Nanobody variants against Crl from Photobacterium profundum

The target was the sigma factor-binding protein Crl: MTTDTIFPPHGRLMTKLTALGPYLRKQQSKEGEFFFDCLASCISANKSPEEREFWGWWLVLTATDIGFEYRYDFGRYDAKGNWIKGTLPAKHTEAVLKTLDDFYVKLTKFVKEDCQLDLQASAELEEAVLGSA

The starting nanobody was: EVQLVESGGGLVKPGGSLRLSCAASGFTFSYYTMAWFRQAPGKEREFVSAIRSSGSTEYADSVKGRFTISRDNAKNSLYLQMNSLRAEDTAVYYCARLFGPGPVGERLYYLYWGQGTLVTVSS

The site spanned a Crl helix bearing Leu97, Asp101 and Tyr104, and neighbouring strands bearing Tyr70, Tyr72 and Phe74. The binder's CDR1 laid Tyr31 and Tyr32 along the helix, while CDR3 reached both surfaces, its Arg97 forming a salt bridge with Crl Asp101. Residues are numbered sequentially along each chain, without an antibody scheme. All complexes were modelled, and every outcome is a prediction drawn from them, not a measurement. Each variant was built on and compared with the incumbent, the best design up to that point.

Phe99→Tyr with Gly102→Leu, both in CDR3, was predicted to weaken binding. Phe99 had nestled between strands and helix against Crl Tyr72, Phe74, Leu97, Leu100 and Asp101, while Gly102 only grazed the target. The variant had no reliable pose to explain the loss.

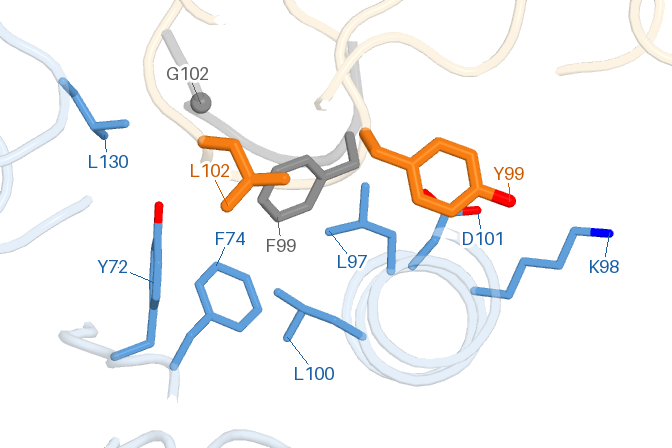
Phe99→Tyr and Gly102→Leu near Crl Tyr72, Phe74 and Leu97, with old side chains gray, new ones orange and target residues blue. The close-ups each come from a single predicted structure, whose polar contacts are dashed; the text counts only contacts that most of the models share.

Combining Phe99→Thr, Leu111→Phe and Tyr112→Lys was predicted to be severely damaging. Leu111 had rested along Crl Glu94, Leu97, Lys98 and Asp101, and Tyr112 had brushed that aspartate. No dependable pose emerged. Threonine may have been too small to replace the ring, though any of the swaps could have contributed.

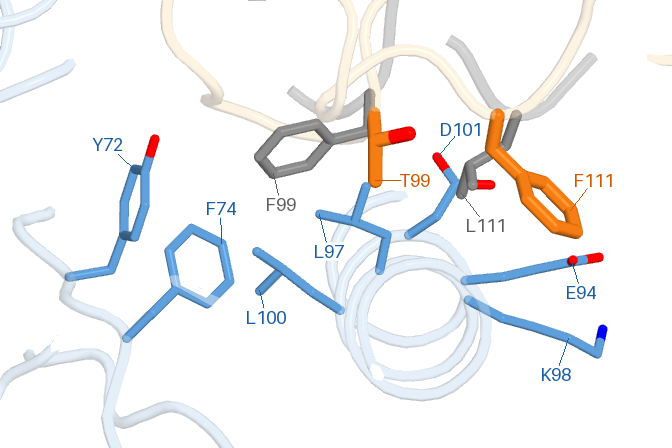
Phe99→Thr and Leu111→Phe beside Crl Phe74, Glu94 and Leu97.

Tyr32→Trp, Phe99→Glu and Gly102→Ile together were predicted to weaken binding greatly. Tyr32 had lain against Crl Tyr104 and Val105. The new geometry was uncertain, but glutamate would plausibly be unwelcome among hydrophobic side chains and beside the like charge of Crl Asp101.

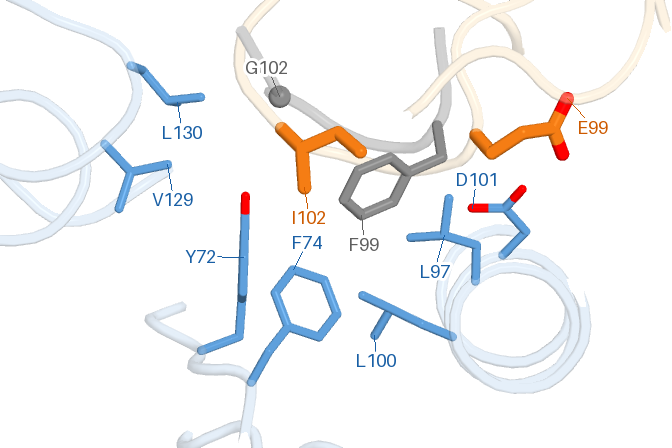
Phe99→Glu and Gly102→Ile with Crl Tyr72, Leu100 and Asp101.

Leu108→Val was predicted to be tolerated, without gain. The shorter CDR3 side chain traded packing against Crl Ala90 for glancing contact with Thr93 and Leu97, suggesting that the original contact mattered little. The starting design remained the incumbent.

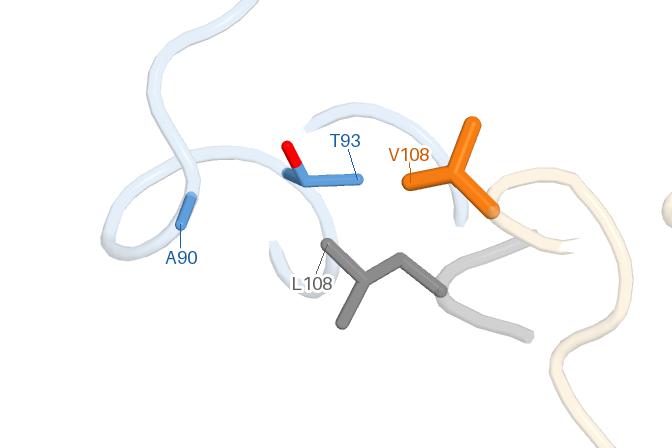
Leu108→Val near Crl Ala90 and Thr93.

Pairing Leu108→Pro with Leu111→Met was predicted to be damaging. Proline only skimmed the helix, and methionine kept Crl Leu97 and Asp101 but gave up Glu94 and Lys98. Binder Phe99 also lost Crl Tyr72. These losses may have outweighed gains in CDR1, including a hydrogen bond from Tyr32 to Crl Asp101.

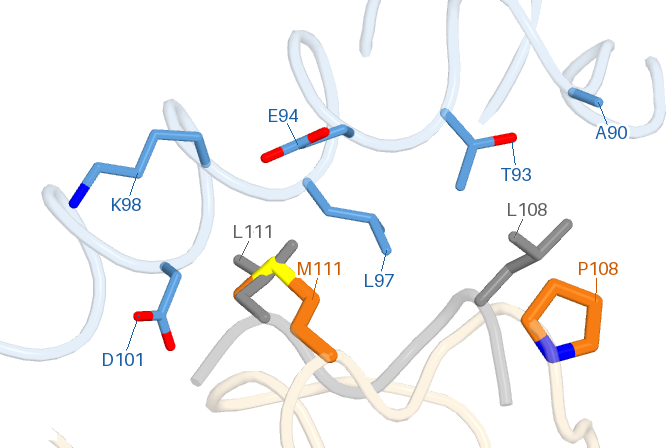
Leu108→Pro and Leu111→Met along Crl Thr93, Glu94, Leu97 and Lys98.

A variant carrying Phe99→Arg, Pro101→Tyr and Pro103→Phe was predicted to weaken binding sharply. Pro101 had contacted Crl Tyr70 and Tyr72, and Pro103 had met Crl Val129. The binder could not be placed with confidence. Removing both prolines may have loosened CDR3, while arginine brought charge to a largely nonpolar patch.

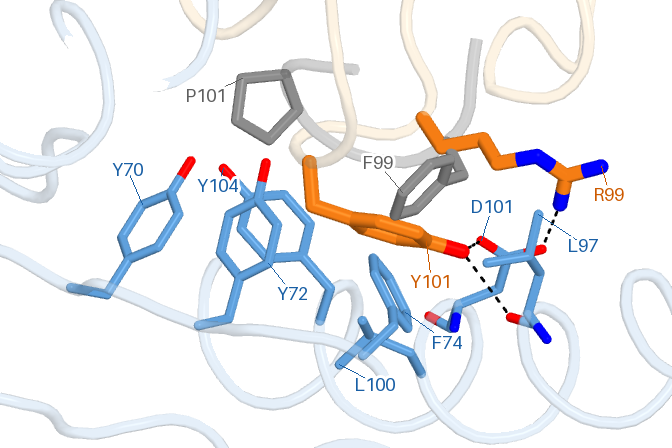
Pro101→Tyr and Phe99→Arg among Crl Tyr70, Tyr72 and Leu100.

Phe99→Leu plus Arg107→Ser was predicted to be damaging. Arg107 had made no lasting target contact, which hints that leucine could not substitute for the aromatic ring at 99. Without a trustworthy pose or separate swaps, that remained an inference.

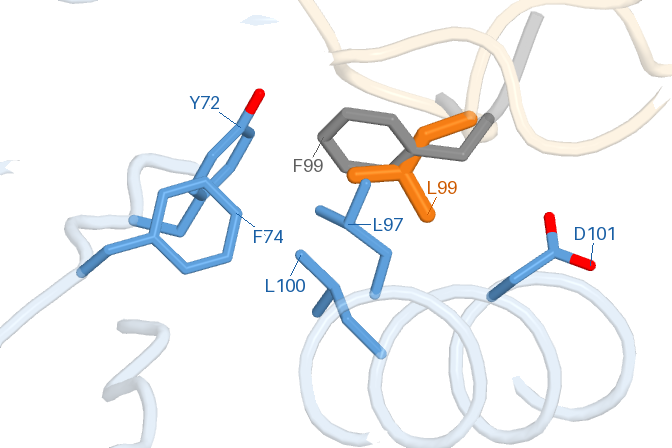
Phe99→Leu beside Crl Tyr72, Phe74 and Leu97.

Tyr32→Val with Gly102→Trp was predicted to be highly damaging. It removed a ring from Crl Tyr104 and Val105 and added a bulky one where glycine had skimmed Crl Tyr72. The model was too uncertain to apportion blame.

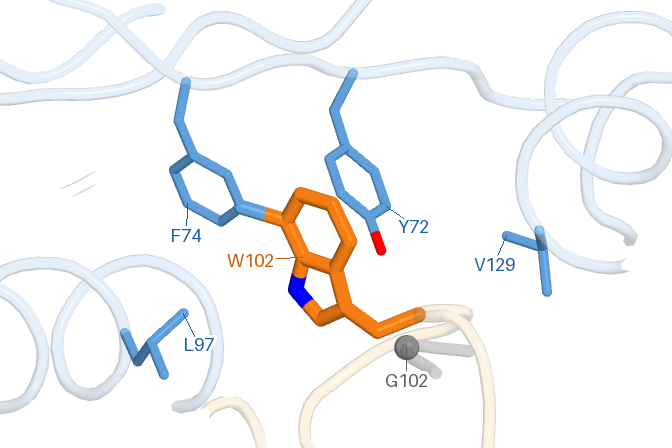
Gly102→Trp near Crl Tyr72, Phe74 and Val129.

Arg52→Tyr with Pro101→Phe was predicted to strengthen binding. Phe101 kept proline's partners, Crl Tyr70 and Tyr72, and reached further to Leu59, Leu100, Phe103, Tyr104 and Leu107, apparently filling a hydrophobic pocket between strands and helix. Its backbone hydrogen-bonded to Crl Tyr72, and binder Tyr32 gained a hydrogen bond to Crl Asp101. Tyr52 in CDR2 made no persistent contact, so Phe101 seemed the likelier cause, although the pair was not separated. Both swaps entered the new incumbent.

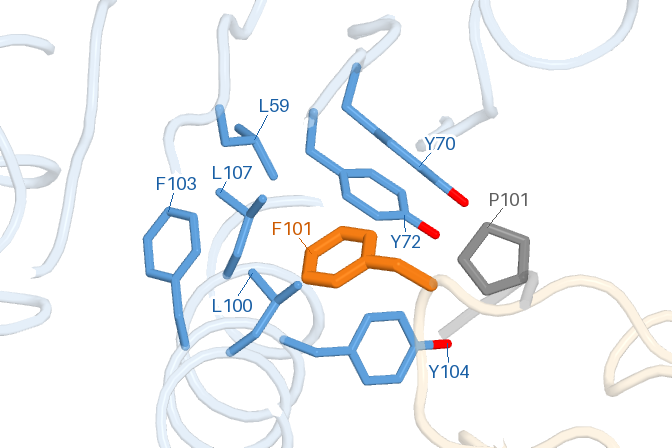
Pro101→Phe among Crl Leu59, Tyr70, Tyr72, Leu100, Phe103, Tyr104 and Leu107.

On its own, Phe99→Tyr was predicted to leave binding about unchanged. Tyrosine retained Crl Leu97 and Asp101 but left Tyr72 and Leu100. The pose shifted, costing binder Tyr32 its hydrogen bond while adding perhaps compensating contacts with Crl Glu126 and Leu130. The swap was not kept.

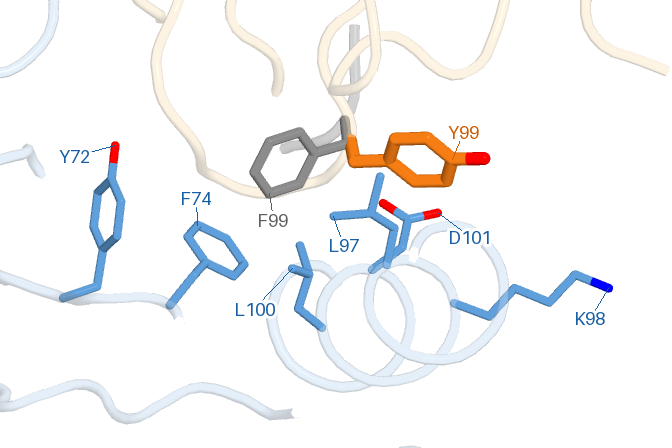
Phe99→Tyr with Crl Tyr72, Leu97 and Asp101.

Phe101→Val was predicted to weaken binding. Valine preserved the backbone hydrogen bond and touched Crl Tyr70, Ala121 and Leu125, but lost the rest of the pocket. Binder Tyr32 also parted from Crl Asp101. This single swap suggested that position 101 needed reach as well as hydrophobicity.

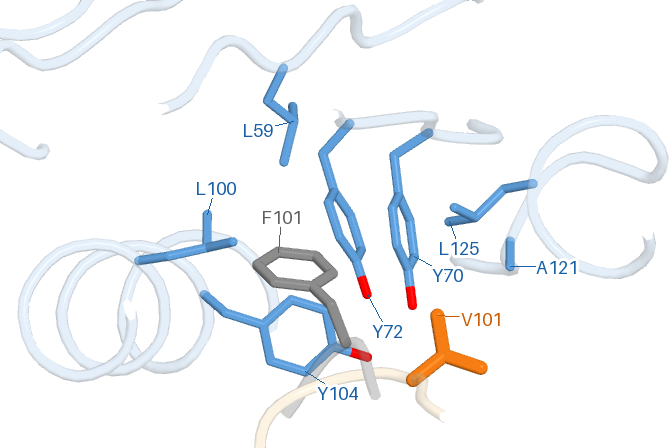
Phe101→Val near Crl Leu59, Tyr70, Ala121 and Leu125.

Together, Tyr32→Lys and Pro103→Val were predicted to be very damaging. Tyr32 had both hydrogen-bonded to Crl Asp101 and packed against Tyr104 and Val105, a dual role that flexible lysine would probably fill poorly. No reliable pose was available to distinguish this from losing the proline against Crl Val129.

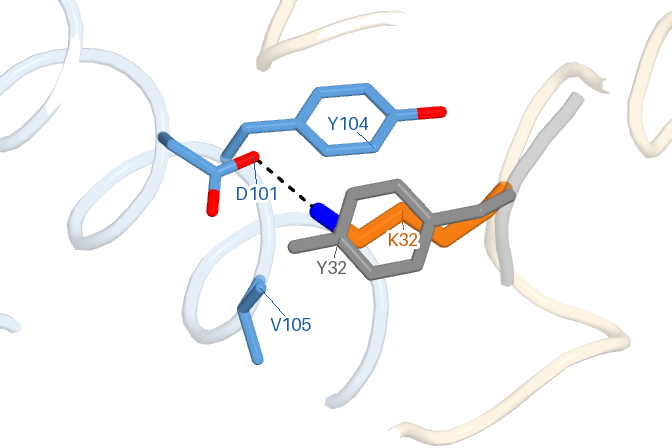
Tyr32→Lys beside Crl Asp101, Tyr104 and Val105.

Tyr32→Ser with Phe101→Tyr was predicted to weaken binding drastically. Serine lacks the ring that had covered the helix, and tyrosine would carry a hydroxyl into the hydrophobic pocket, where it might find no partner. Either explanation was plausible, but the new contacts could not be established.

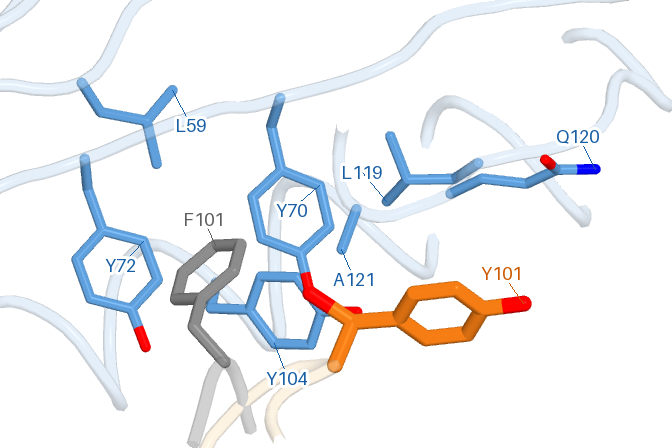
Phe101→Tyr among Crl Leu59, Tyr70, Tyr72 and Tyr104.

The combination of Phe99→Tyr, Gly102→Leu and Leu108→Val was predicted to be advantageous. Leu102 packed against Crl Tyr72, Phe74 and Leu97, where glycine had offered almost nothing. Tyr99 lay along Crl Leu97, Lys98 and Asp101, and Val108 stayed peripheral. Leucine may have covered the strand surface that tyrosine vacated. The same swaps at 99 and 102 had hurt the starting design, so their benefit possibly depended on Phe101 anchoring the loop. All three were carried forward.

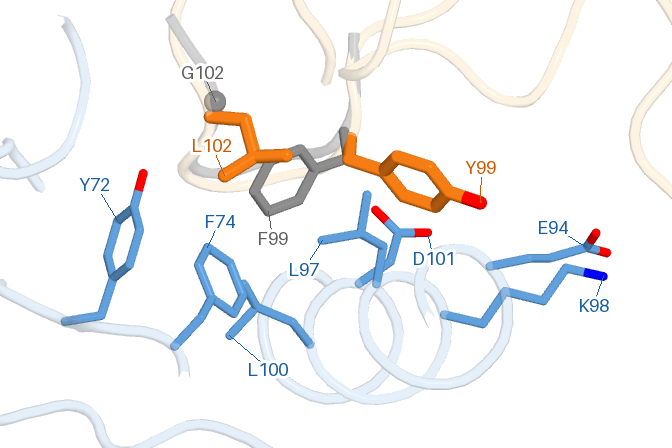
Phe99→Tyr and Gly102→Leu with Crl Tyr72, Phe74, Leu97 and Lys98.

Glu106→Arg was predicted to be tolerated, with no clear advantage. Neither side chain engaged Crl consistently, which probably explained why reversing this CDR3 charge mattered so little. The incumbent stood.

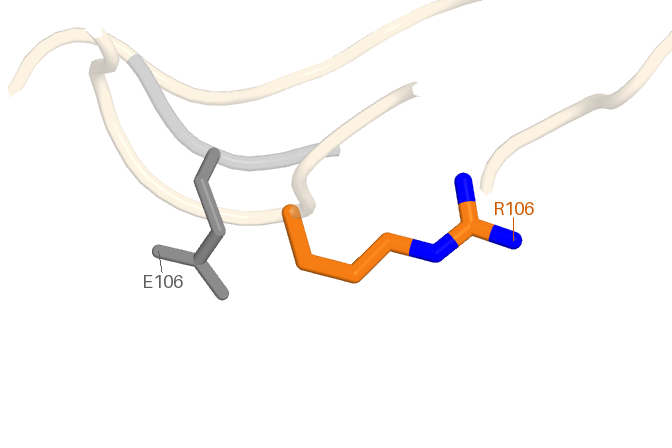
Glu106→Arg, with the old binder overlaid on the new pose and no target residue near enough to draw.

Leu111→Ala was predicted to strengthen binding, and the variant became the incumbent. Leucine had by then packed only against Crl Glu94, and alanine made no stable contact at all. The contacts did not explain the improvement.

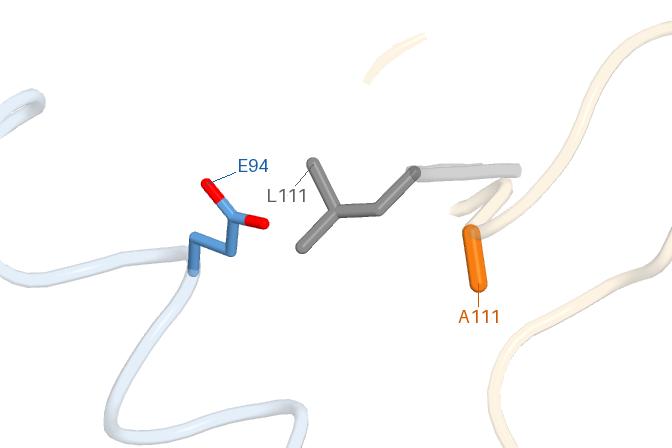
Leu111→Ala near Crl Glu94.

Leu98→Arg with Leu102→Glu was predicted to be strongly damaging. Leu98 had only grazed Crl Asp101, and arginine found no steady partner. Glu102 made a backbone hydrogen bond to Crl Tyr72 but lost leucine's packing against Tyr72, Phe74 and Leu97, and the pose moved. Charge probably suited that nonpolar patch poorly, though Arg98 may also have disturbed the loop.

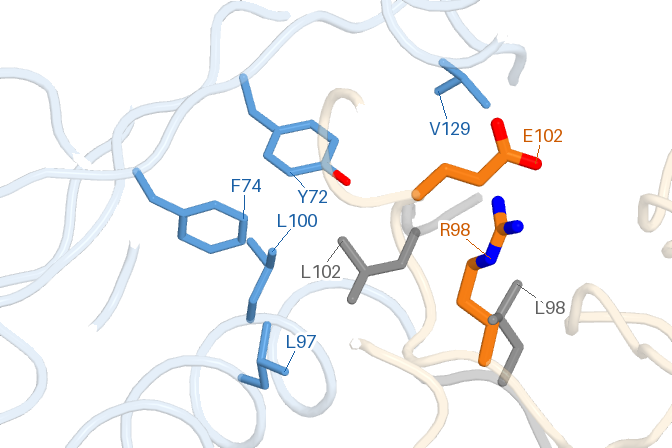
Leu102→Glu and Leu98→Arg with Crl Tyr72, Phe74 and Leu97.

Glu58→Val plus Pro103→Tyr was predicted to weaken binding greatly. Glu58 in CDR2 had lacked a regular target contact, whereas Pro103 had rested on Crl Leu130. Proline may have helped shape CDR3, but no credible pose emerged to check this.

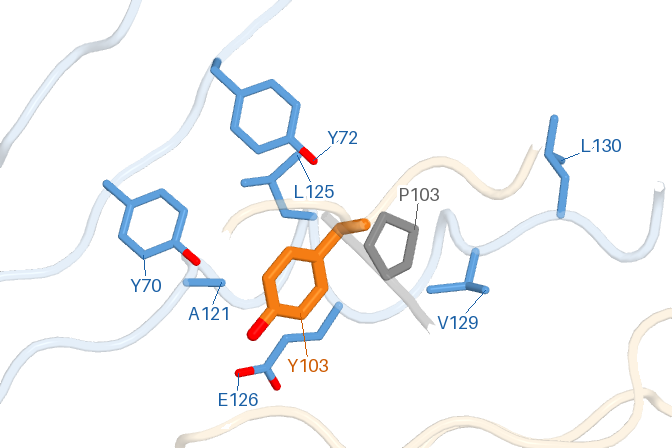
Pro103→Tyr near Crl Tyr70, Leu125, Val129 and Leu130.

The best design overall carried Arg52→Tyr, Phe99→Tyr, Pro101→Phe, Gly102→Leu, Leu108→Val and Leu111→Ala. It was predicted to bind far better than the start, with a confidently modelled interface.

Its sequence was: EVQLVESGGGLVKPGGSLRLSCAASGFTFSYYTMAWFRQAPGKEREFVSAIYSSGSTEYADSVKGRFTISRDNAKNSLYLQMNSLRAEDTAVYYCARLYGFLPVGERVYYAYWGQGTLVTVSS

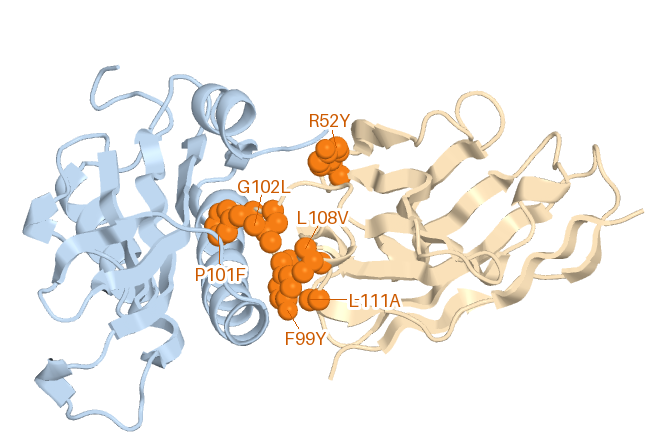
The whole final complex, with Crl pale blue, the binder pale orange and side chains that differ from the start as orange spheres.

The predictions favored a binder with phenylalanine at 101, reaching between Crl's helix and strands while its backbone bonded to Crl Tyr72. With that anchor present, they favored leucine at 102 against Crl Tyr72, Phe74 and Leu97, alongside an aromatic residue at 99. Crl Asp101 served as the polar centre, accepting a salt bridge from binder Arg97 and hydrogen bonds from Tyr32 and the Gly100 backbone. Binder Tyr31 extended the interface to Crl Thr108, Lys109 and Glu113. Alanine was preferred to leucine at binder position 111, while 106 tolerated arginine and 108 valine.

The clearest thing to avoid was shrinking binder Phe101. The predictions also disfavored charge at 99 or 102, tyrosine at 101, and replacing Tyr32 or Pro103, although those warnings all came from variants with several swaps at once.